Designing a nanobody against an AsnC family protein

A tyrosine sits on a helix of our target, offering a broad aromatic ring and a hydroxyl group. Along the same helix come an aspartate and a leucine, and a strand lies nearby. The target is an AsnC family protein from Palleronia, and our binder is a nanobody of 126 residues. None of these designs has been made or tested, so structures and outcomes alike are computed.

Here is the target: MMNCVFIHLRCRPGSTYRVADALALKELHSELYSTSGDWDLLMKVYIPEGQDVGRFINDNFLDIEDIERSLTTLTFKAF

And here is the starting nanobody: QVQLQESGGGLVQAGGSLRLSCAASGNDFELYIMGWYRQAPGKERELVASIGGFGPTKYADSVKGRFTISRDNAKNTVYLQMNSLKPEDTAVYYCAARPSFPPGFRIGPGQPYGYWGQGTQVTVSS

Predicted structure:
């Protein structure tokens, strides 16, 4: 079973498509959107049950240097 | 529709270099992720390197520091520069393409490359 998390990303100005490209190369997210407001991208990720969510994110996404800030939202139940 | 044609394969001694090229037909080349895969006899096809239209790259651990992927969007061509070649690099090398941002932008586990070249043989002698 998979746990669903949402990750907001703020990118260096002008780099959003480059970040989106880098994320697409990883092939780990199920959905990725550009968004208005304080964040540039919203990413939906399914993480295998039993994996440490923080470690998974650190190991797979933090090497993208144009990401300035991220915010991860855990989910508990889909209705 | 995308058609891919590889070139640049051949026989080379260990420690040598080769440069593979892959010419792509079709429009909007920059909207595709391009990749190089390889397959040795009796083994599964494995990713060697991939490159997004906007520059990001990814490499297999076994080739980091030795291989460099690049692309020329004006020429619709992707390259693989292979330095410090080893006998273990012997394989058929395939060029592959998939859209960076498919409609609906849903990428599930195992999203396949949609387009593949015919392959080019690279043989590294000891």

Numbering runs sequentially along each chain, with no antibody scheme. Mutations are always in the binder, whose binding loops are CDR1, CDR2 and CDR3, and each variant builds on the best design so far.

We begin with R98K, F101W and Q111R in CDR3. The starting design has no reliable placement on the target, so we cannot say what the old residues touch. The prediction is that these mutations may render the binder less potent. The variant cannot be placed either, so contacts offer no explanation, and we keep the start.

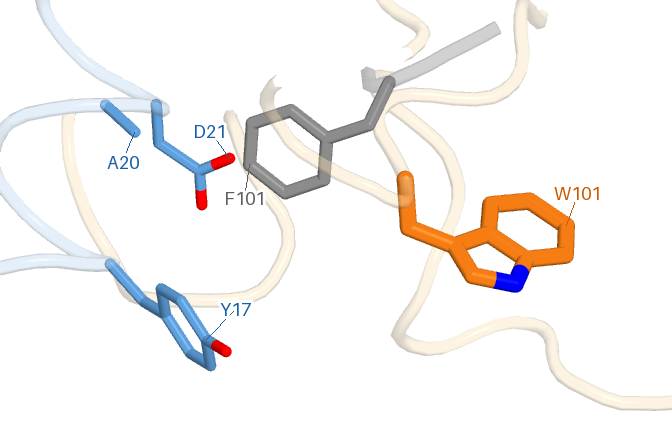
F101W is shown near target Y17, A20 and D21, with the old side chain gray, the new one orange and target residues blue. Here and below, any dashes link polar atoms that lie close in one sampled model; the text counts only contacts that most of the models share.

Still with no contacts to guide us, take F54W and K58L in CDR2, with G108F in CDR3. The computed result is tighter binding, and all three carry forward. A definite pose appears. W54 lies against target Y17, R18 and D21, its backbone hydrogen bonding to that aspartate, while L58 meets target L25. F108 has no consistent partner. The larger ring and the leucine pairing plausibly bury more of the helix, though we cannot divide the credit.

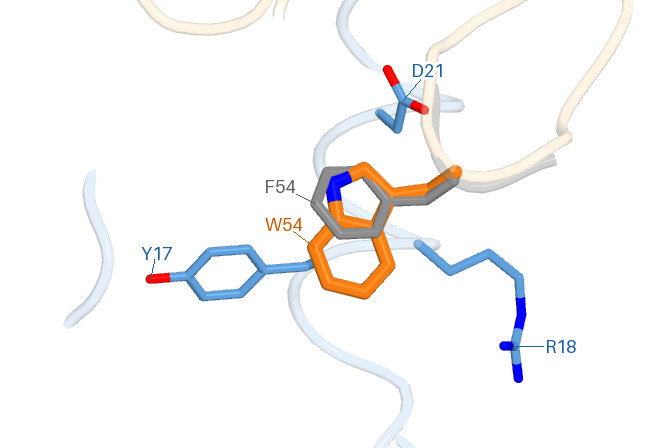
F54W is shown with target Y17, R18 and D21.

Next come G52P and G55Q in CDR2, with G110D in CDR3. These glycines make only glancing contact: G52 with target D21 and L25, G55 with D21, and G110 with E27. Binding is expected to fall sharply relative to the best design so far. The pose becomes uncertain, perhaps because proline distorts the loop or aspartate repels target E27.

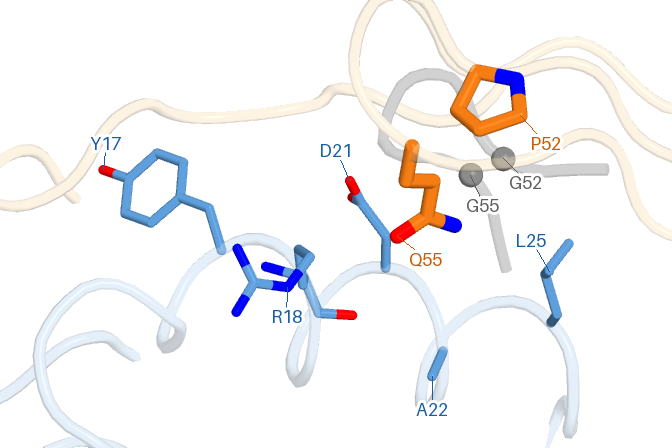
G55Q and G52P are shown with target Y17, R18, D21, A22 and L25.

Now consider G110L alone, at that same glycine beside target E27. The variant likely ranks above the best design so far as a binder, and we keep it. L110 rests against target A24, E27 and H29, and the pose shifts: binder I107 gains contact with target Y33, while binder R106 loses a salt bridge to target E31. The added packing seems to outweigh that loss.

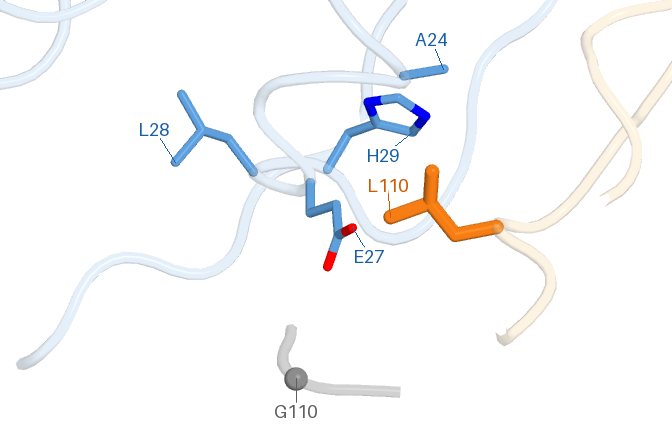
G110L is shown with target A24, E27, L28 and H29, the old binder laid onto the new pose.

Our next variant combines G53N, R98S and F108L. The G53 backbone hydrogen bonds to target D21, and F108 grazes target L32. R98 lies against target E27, forms a salt bridge with it, and hydrogen bonds to the backbone of target A24. In the model, these mutations may leave the binder far less potent. No dependable pose remains. Serine can replace neither arginine's reach nor its charge, though the other mutations may contribute.

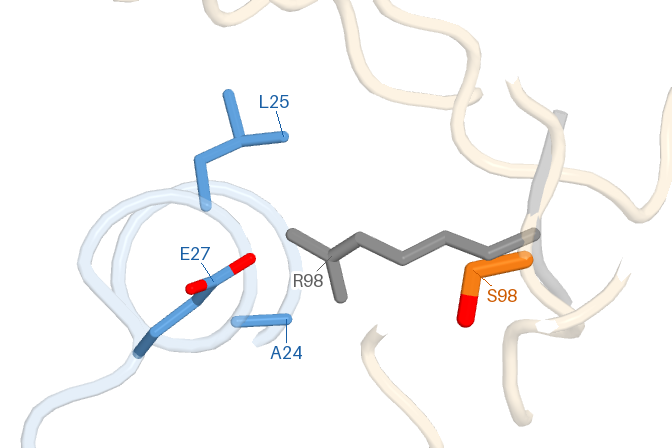
R98S is shown with target A24, L25 and E27.

Suppose we pair R98S with L58V, changing both the arginine at target A24 and E27 and the leucine on target L25. Computed binding is much weaker, and the placement is again unresolved. The shared arginine mutation is a suspect, but valine may also be too short to reach the target leucine.

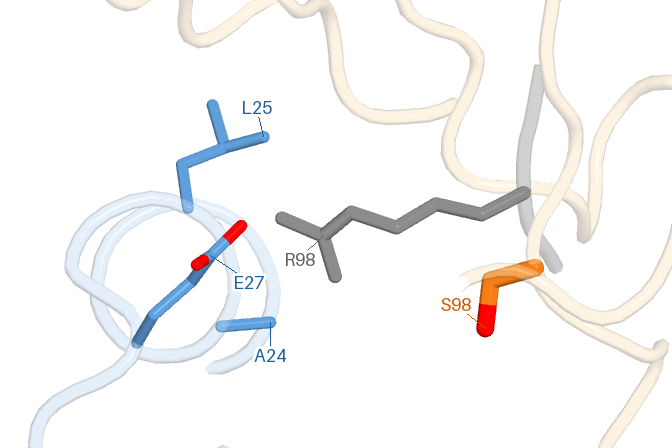
R98S in this variant is drawn beside target A24, L25 and E27.

Then we have I33V in CDR1, S50V in CDR2, and R98Y. I33 presses against target L25, S50 just brushes it, and R98 holds target A24 and E27. We expect a large decrease in binding. The model finds no convincing pose. Tyrosine has bulk but cannot form the salt bridge, and trimming I33 may loosen the packing as well.

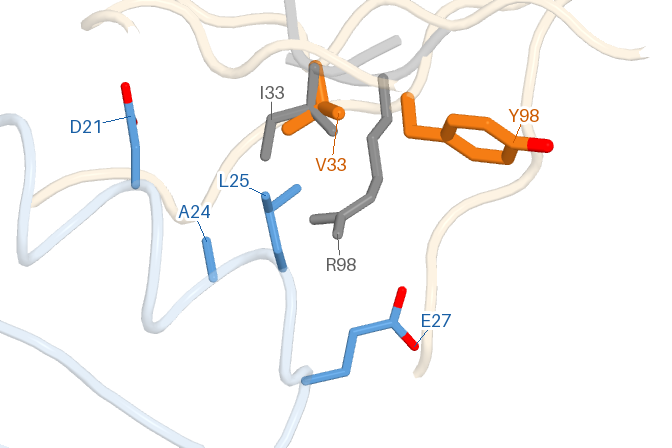
I33V and R98Y are shown with target D21, A24, L25 and E27.

Farther along CDR3 are R106Y and I107A. R106 skims target L32, Y33 and S34, while I107 rests on Y33. This variant likely ranks alongside the best design so far, which stays unchanged. Y106 only grazes target L32 and Y33, and A107 still meets Y33. Apparently neither old side chain is essential, although opposing effects could cancel.

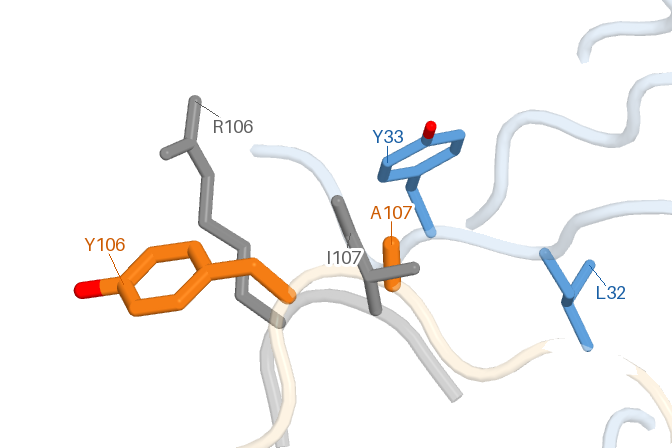
I107A and R106Y are shown with target L32 and Y33.

Now take F101I and R106G. F101 sits against target Y17 and A20, and R106 lies loosely along the target strand. The prediction is that this pair may make the binder more potent, and both carry forward. I101 keeps the old partners and adds target D21. The G106 backbone hydrogen bonds to target S34, including its backbone. Glycine may let the loop approach the strand, while isoleucine may fit the helix more snugly.

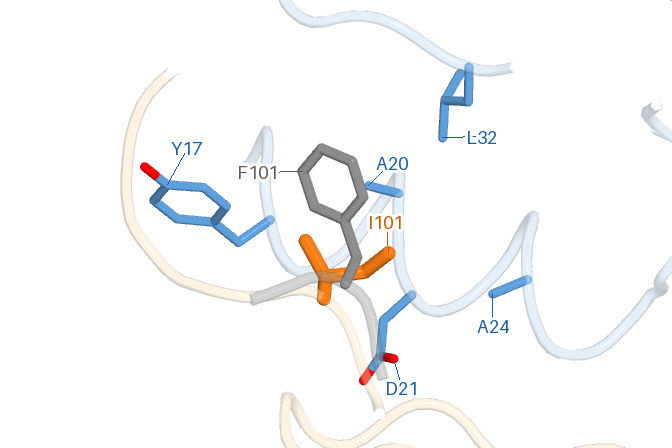
F101I is shown with target Y17, A20, D21, A24 and L32.

The next mutations are L58I, R98Y and F108S. L58 meets target L25, and R98 holds target A24 and E27. By now F108 nestles among target Y17, A20, L32, S34 and L41, its backbone hydrogen bonded to that of L32. The calculation gives much weaker binding. There is no trustworthy pose, plausibly because both the salt bridge and the ring between helix and strand are gone.

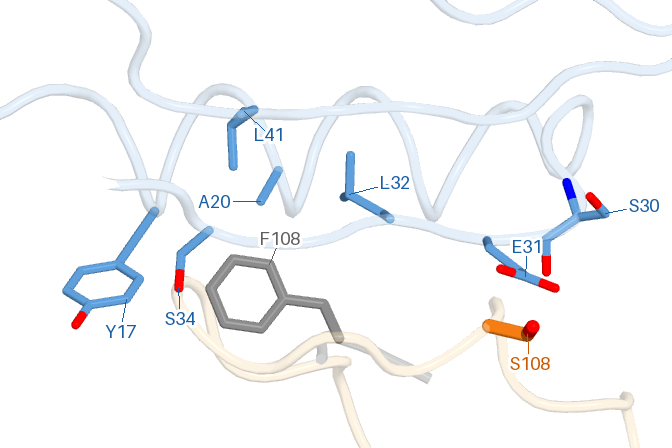
F108S is shown on the earlier design's pose, with target residues including Y17, A20, L32, S34 and L41.

Consider S100G, G104E and I107F, all in CDR3. S100 hydrogen bonds to target D21, the G104 backbone does so to target Y17, and I107 contacts target Y33. Binding is expected to increase greatly, and we keep all three. F107 spans target E31 and Y33, E104 retains the backbone bond, and G100 has no lasting contact. Elsewhere, binder P103 gains target Y17, while binder F108 loses target L41. Broader coverage of the strand and a resettled loop may explain the gain, but no mutation is isolated.

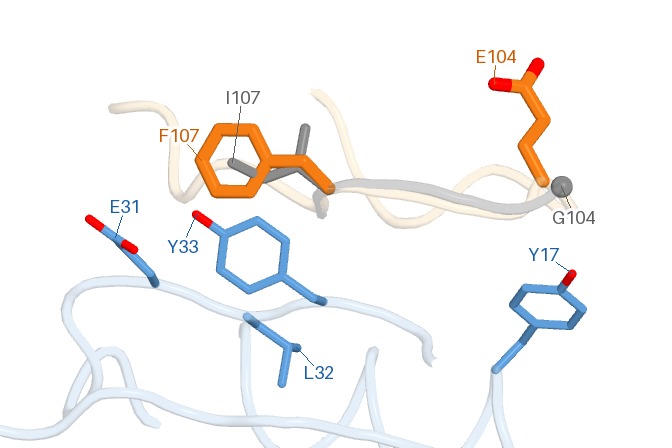
I107F and G104E are shown with target Y17, E31, L32 and Y33.

We turn to I101L, E104M and F107L. I101 contacts target Y17, A20 and D21, the E104 backbone bonds to target Y17, and F107 covers target E31 and Y33. The variant likely ranks far below the best design so far. L101 keeps the same partners, but M104 loses the hydrogen bond, L107 reaches only target Y33, and binder P103 comes off target Y17. Several small losses seem to add up.

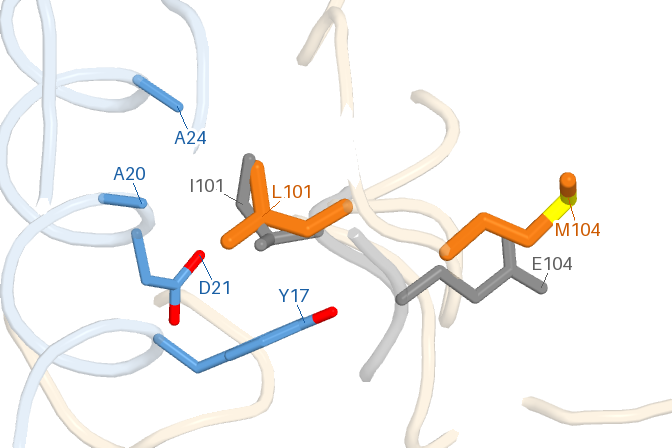
I101L and E104M are shown with target Y17, A20, D21 and A24.

Back in CDR2, we have G52L and G53E. G52 lightly touches target D21 and L25, and the G53 backbone bonds to D21. As modelled, the pair may render the binder far less potent. Its position is no longer clear. Side chains may crowd this close approach, and glutamate would bring negative charge beside the target aspartate.

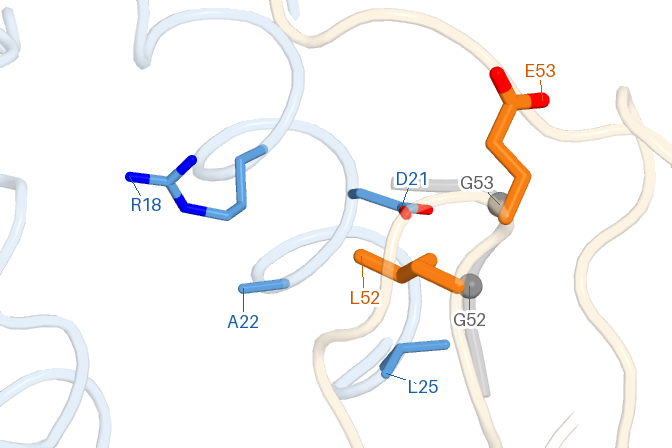
G52L and G53E are shown on the earlier design's pose, with target R18, D21, A22 and L25.

What about G52S with L58K? The glycine borders target D21 and L25, and the leucine leans on L25. Computed binding is much weaker, with no settled pose. Restoring the original lysine puts charge at a hydrophobic contact, and even serine may be too large at binder position 52.

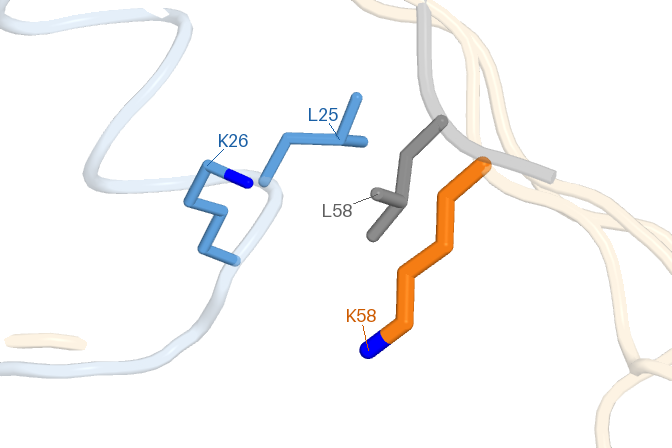
L58K is shown with target L25 and K26.

Next are I51W in CDR2 and F107Y. I51 only brushes target L25, while F107 lies across target E31 and Y33. Binding is expected to drop steeply. The binder cannot be placed reliably. Tryptophan may disturb the base of CDR2, or the added hydroxyl may fit poorly by the strand, and this variant cannot tell us which.

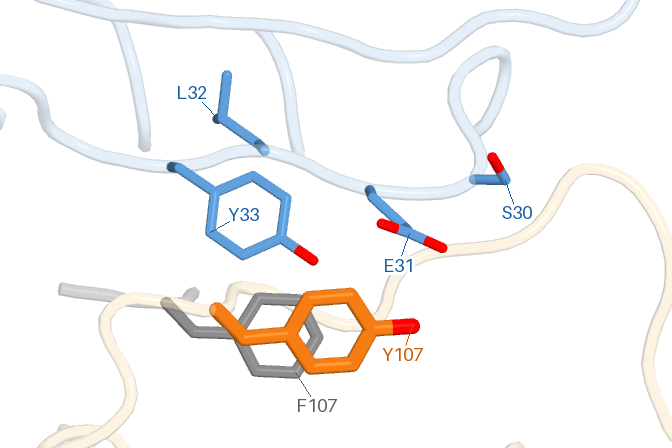
F107Y is shown with target S30, E31, L32 and Y33.

Take G55Y, L58Q and G106R. G55 grazes target D21, L58 meets target L25, and G106 bonds through its backbone to target S34. This binder likely ranks far beneath the best design so far, and its pose is unclear. Earlier designs dock with arginine at 106, so that reversal may not be the whole cause. Bulk at 55 and polarity at 58 are also candidates.

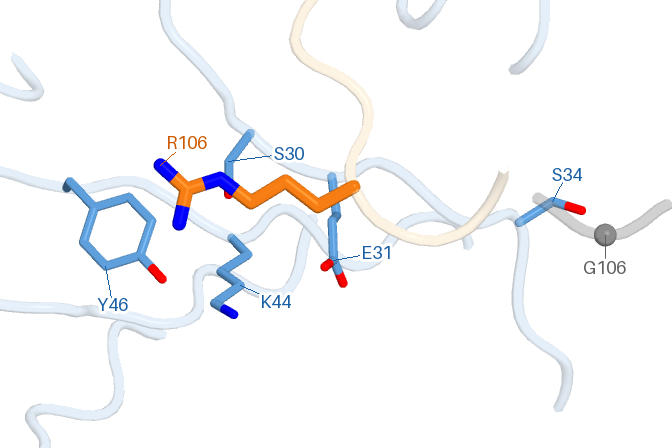
G106R is shown on the earlier design's pose, with target S30, E31, S34, K44 and Y46.

Now consider G52W, T57M and G106L. In CDR2, G52 skims target D21 and L25, and T57 skims L25, while G106 bonds to target S34. The prediction is that these mutations may make the binder much less potent. No credible pose emerges, possibly because large side chains hold both loops away from the target.

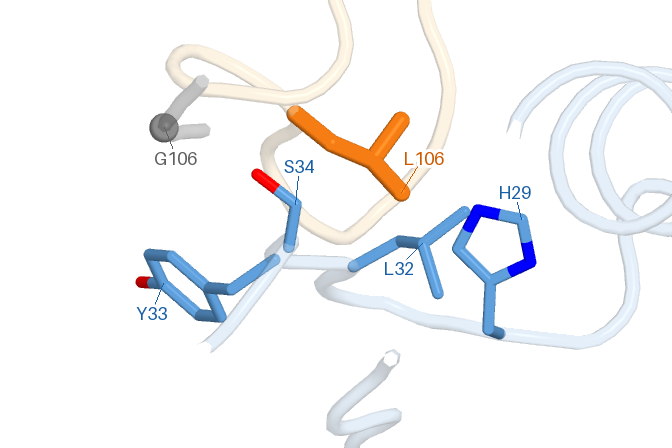
G106L is shown on the earlier design's pose, with target H29, L32, Y33 and S34.

The best design overall therefore carries F54W, K58L, S100G, F101I, G104E, R106G, I107F, G108F and G110L. It is predicted to bind far better than the start, with a confidently modelled interface.

Here is its sequence: QVQLQESGGGLVQAGGSLRLSCAASGNDFELYIMGWYRQAPGKERELVASIGGWGPTLYADSVKGRFTISRDNAKNTVYLQMNSLKPEDTAVYYCAARPGIPPEFGFFPLQPYGYWGQGTQVTVSS

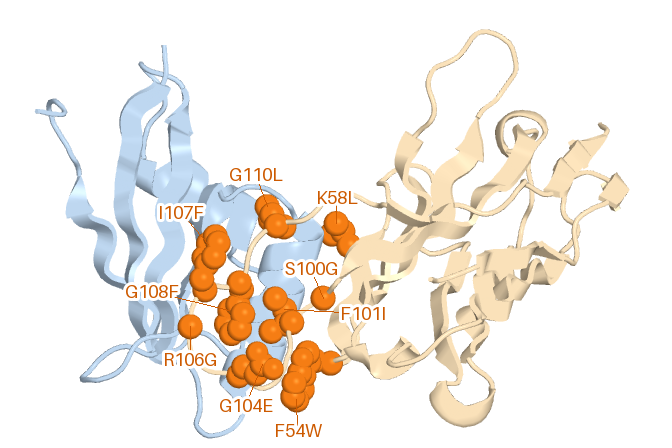
The whole complex is shown with the target pale blue, the binder pale orange and side chains that differ from the start as orange spheres.

So what does this target want? Along its helix, the predictions favor a largely hydrophobic cover. Binder W54, I101 and P103 gather around target Y17, binder P56 meets target R18, D21 and A22, and binder I33 and L58 cover target L25. Backbone groups supply hydrogen bonds, from binder G53 and W54 to target D21 and from binder E104 to target Y17. At target A24 and E27, the favored partners are a long, positive arginine at binder position 98 and a leucine at 110.

Along the target strand and the adjoining loop, from E31 to S36, the predictions favor phenylalanines at binder positions 105, 107 and 108, with glycine at 106 and backbone pairing to target L32 and S34.

They disfavor variants that enlarge binder glycines 52, 53, 55 or 106, put a polar residue at 58, replace R98, or remove the rings at 107 or 108. Each warning comes from mutations made in combination, so the blame at any one position remains an inference.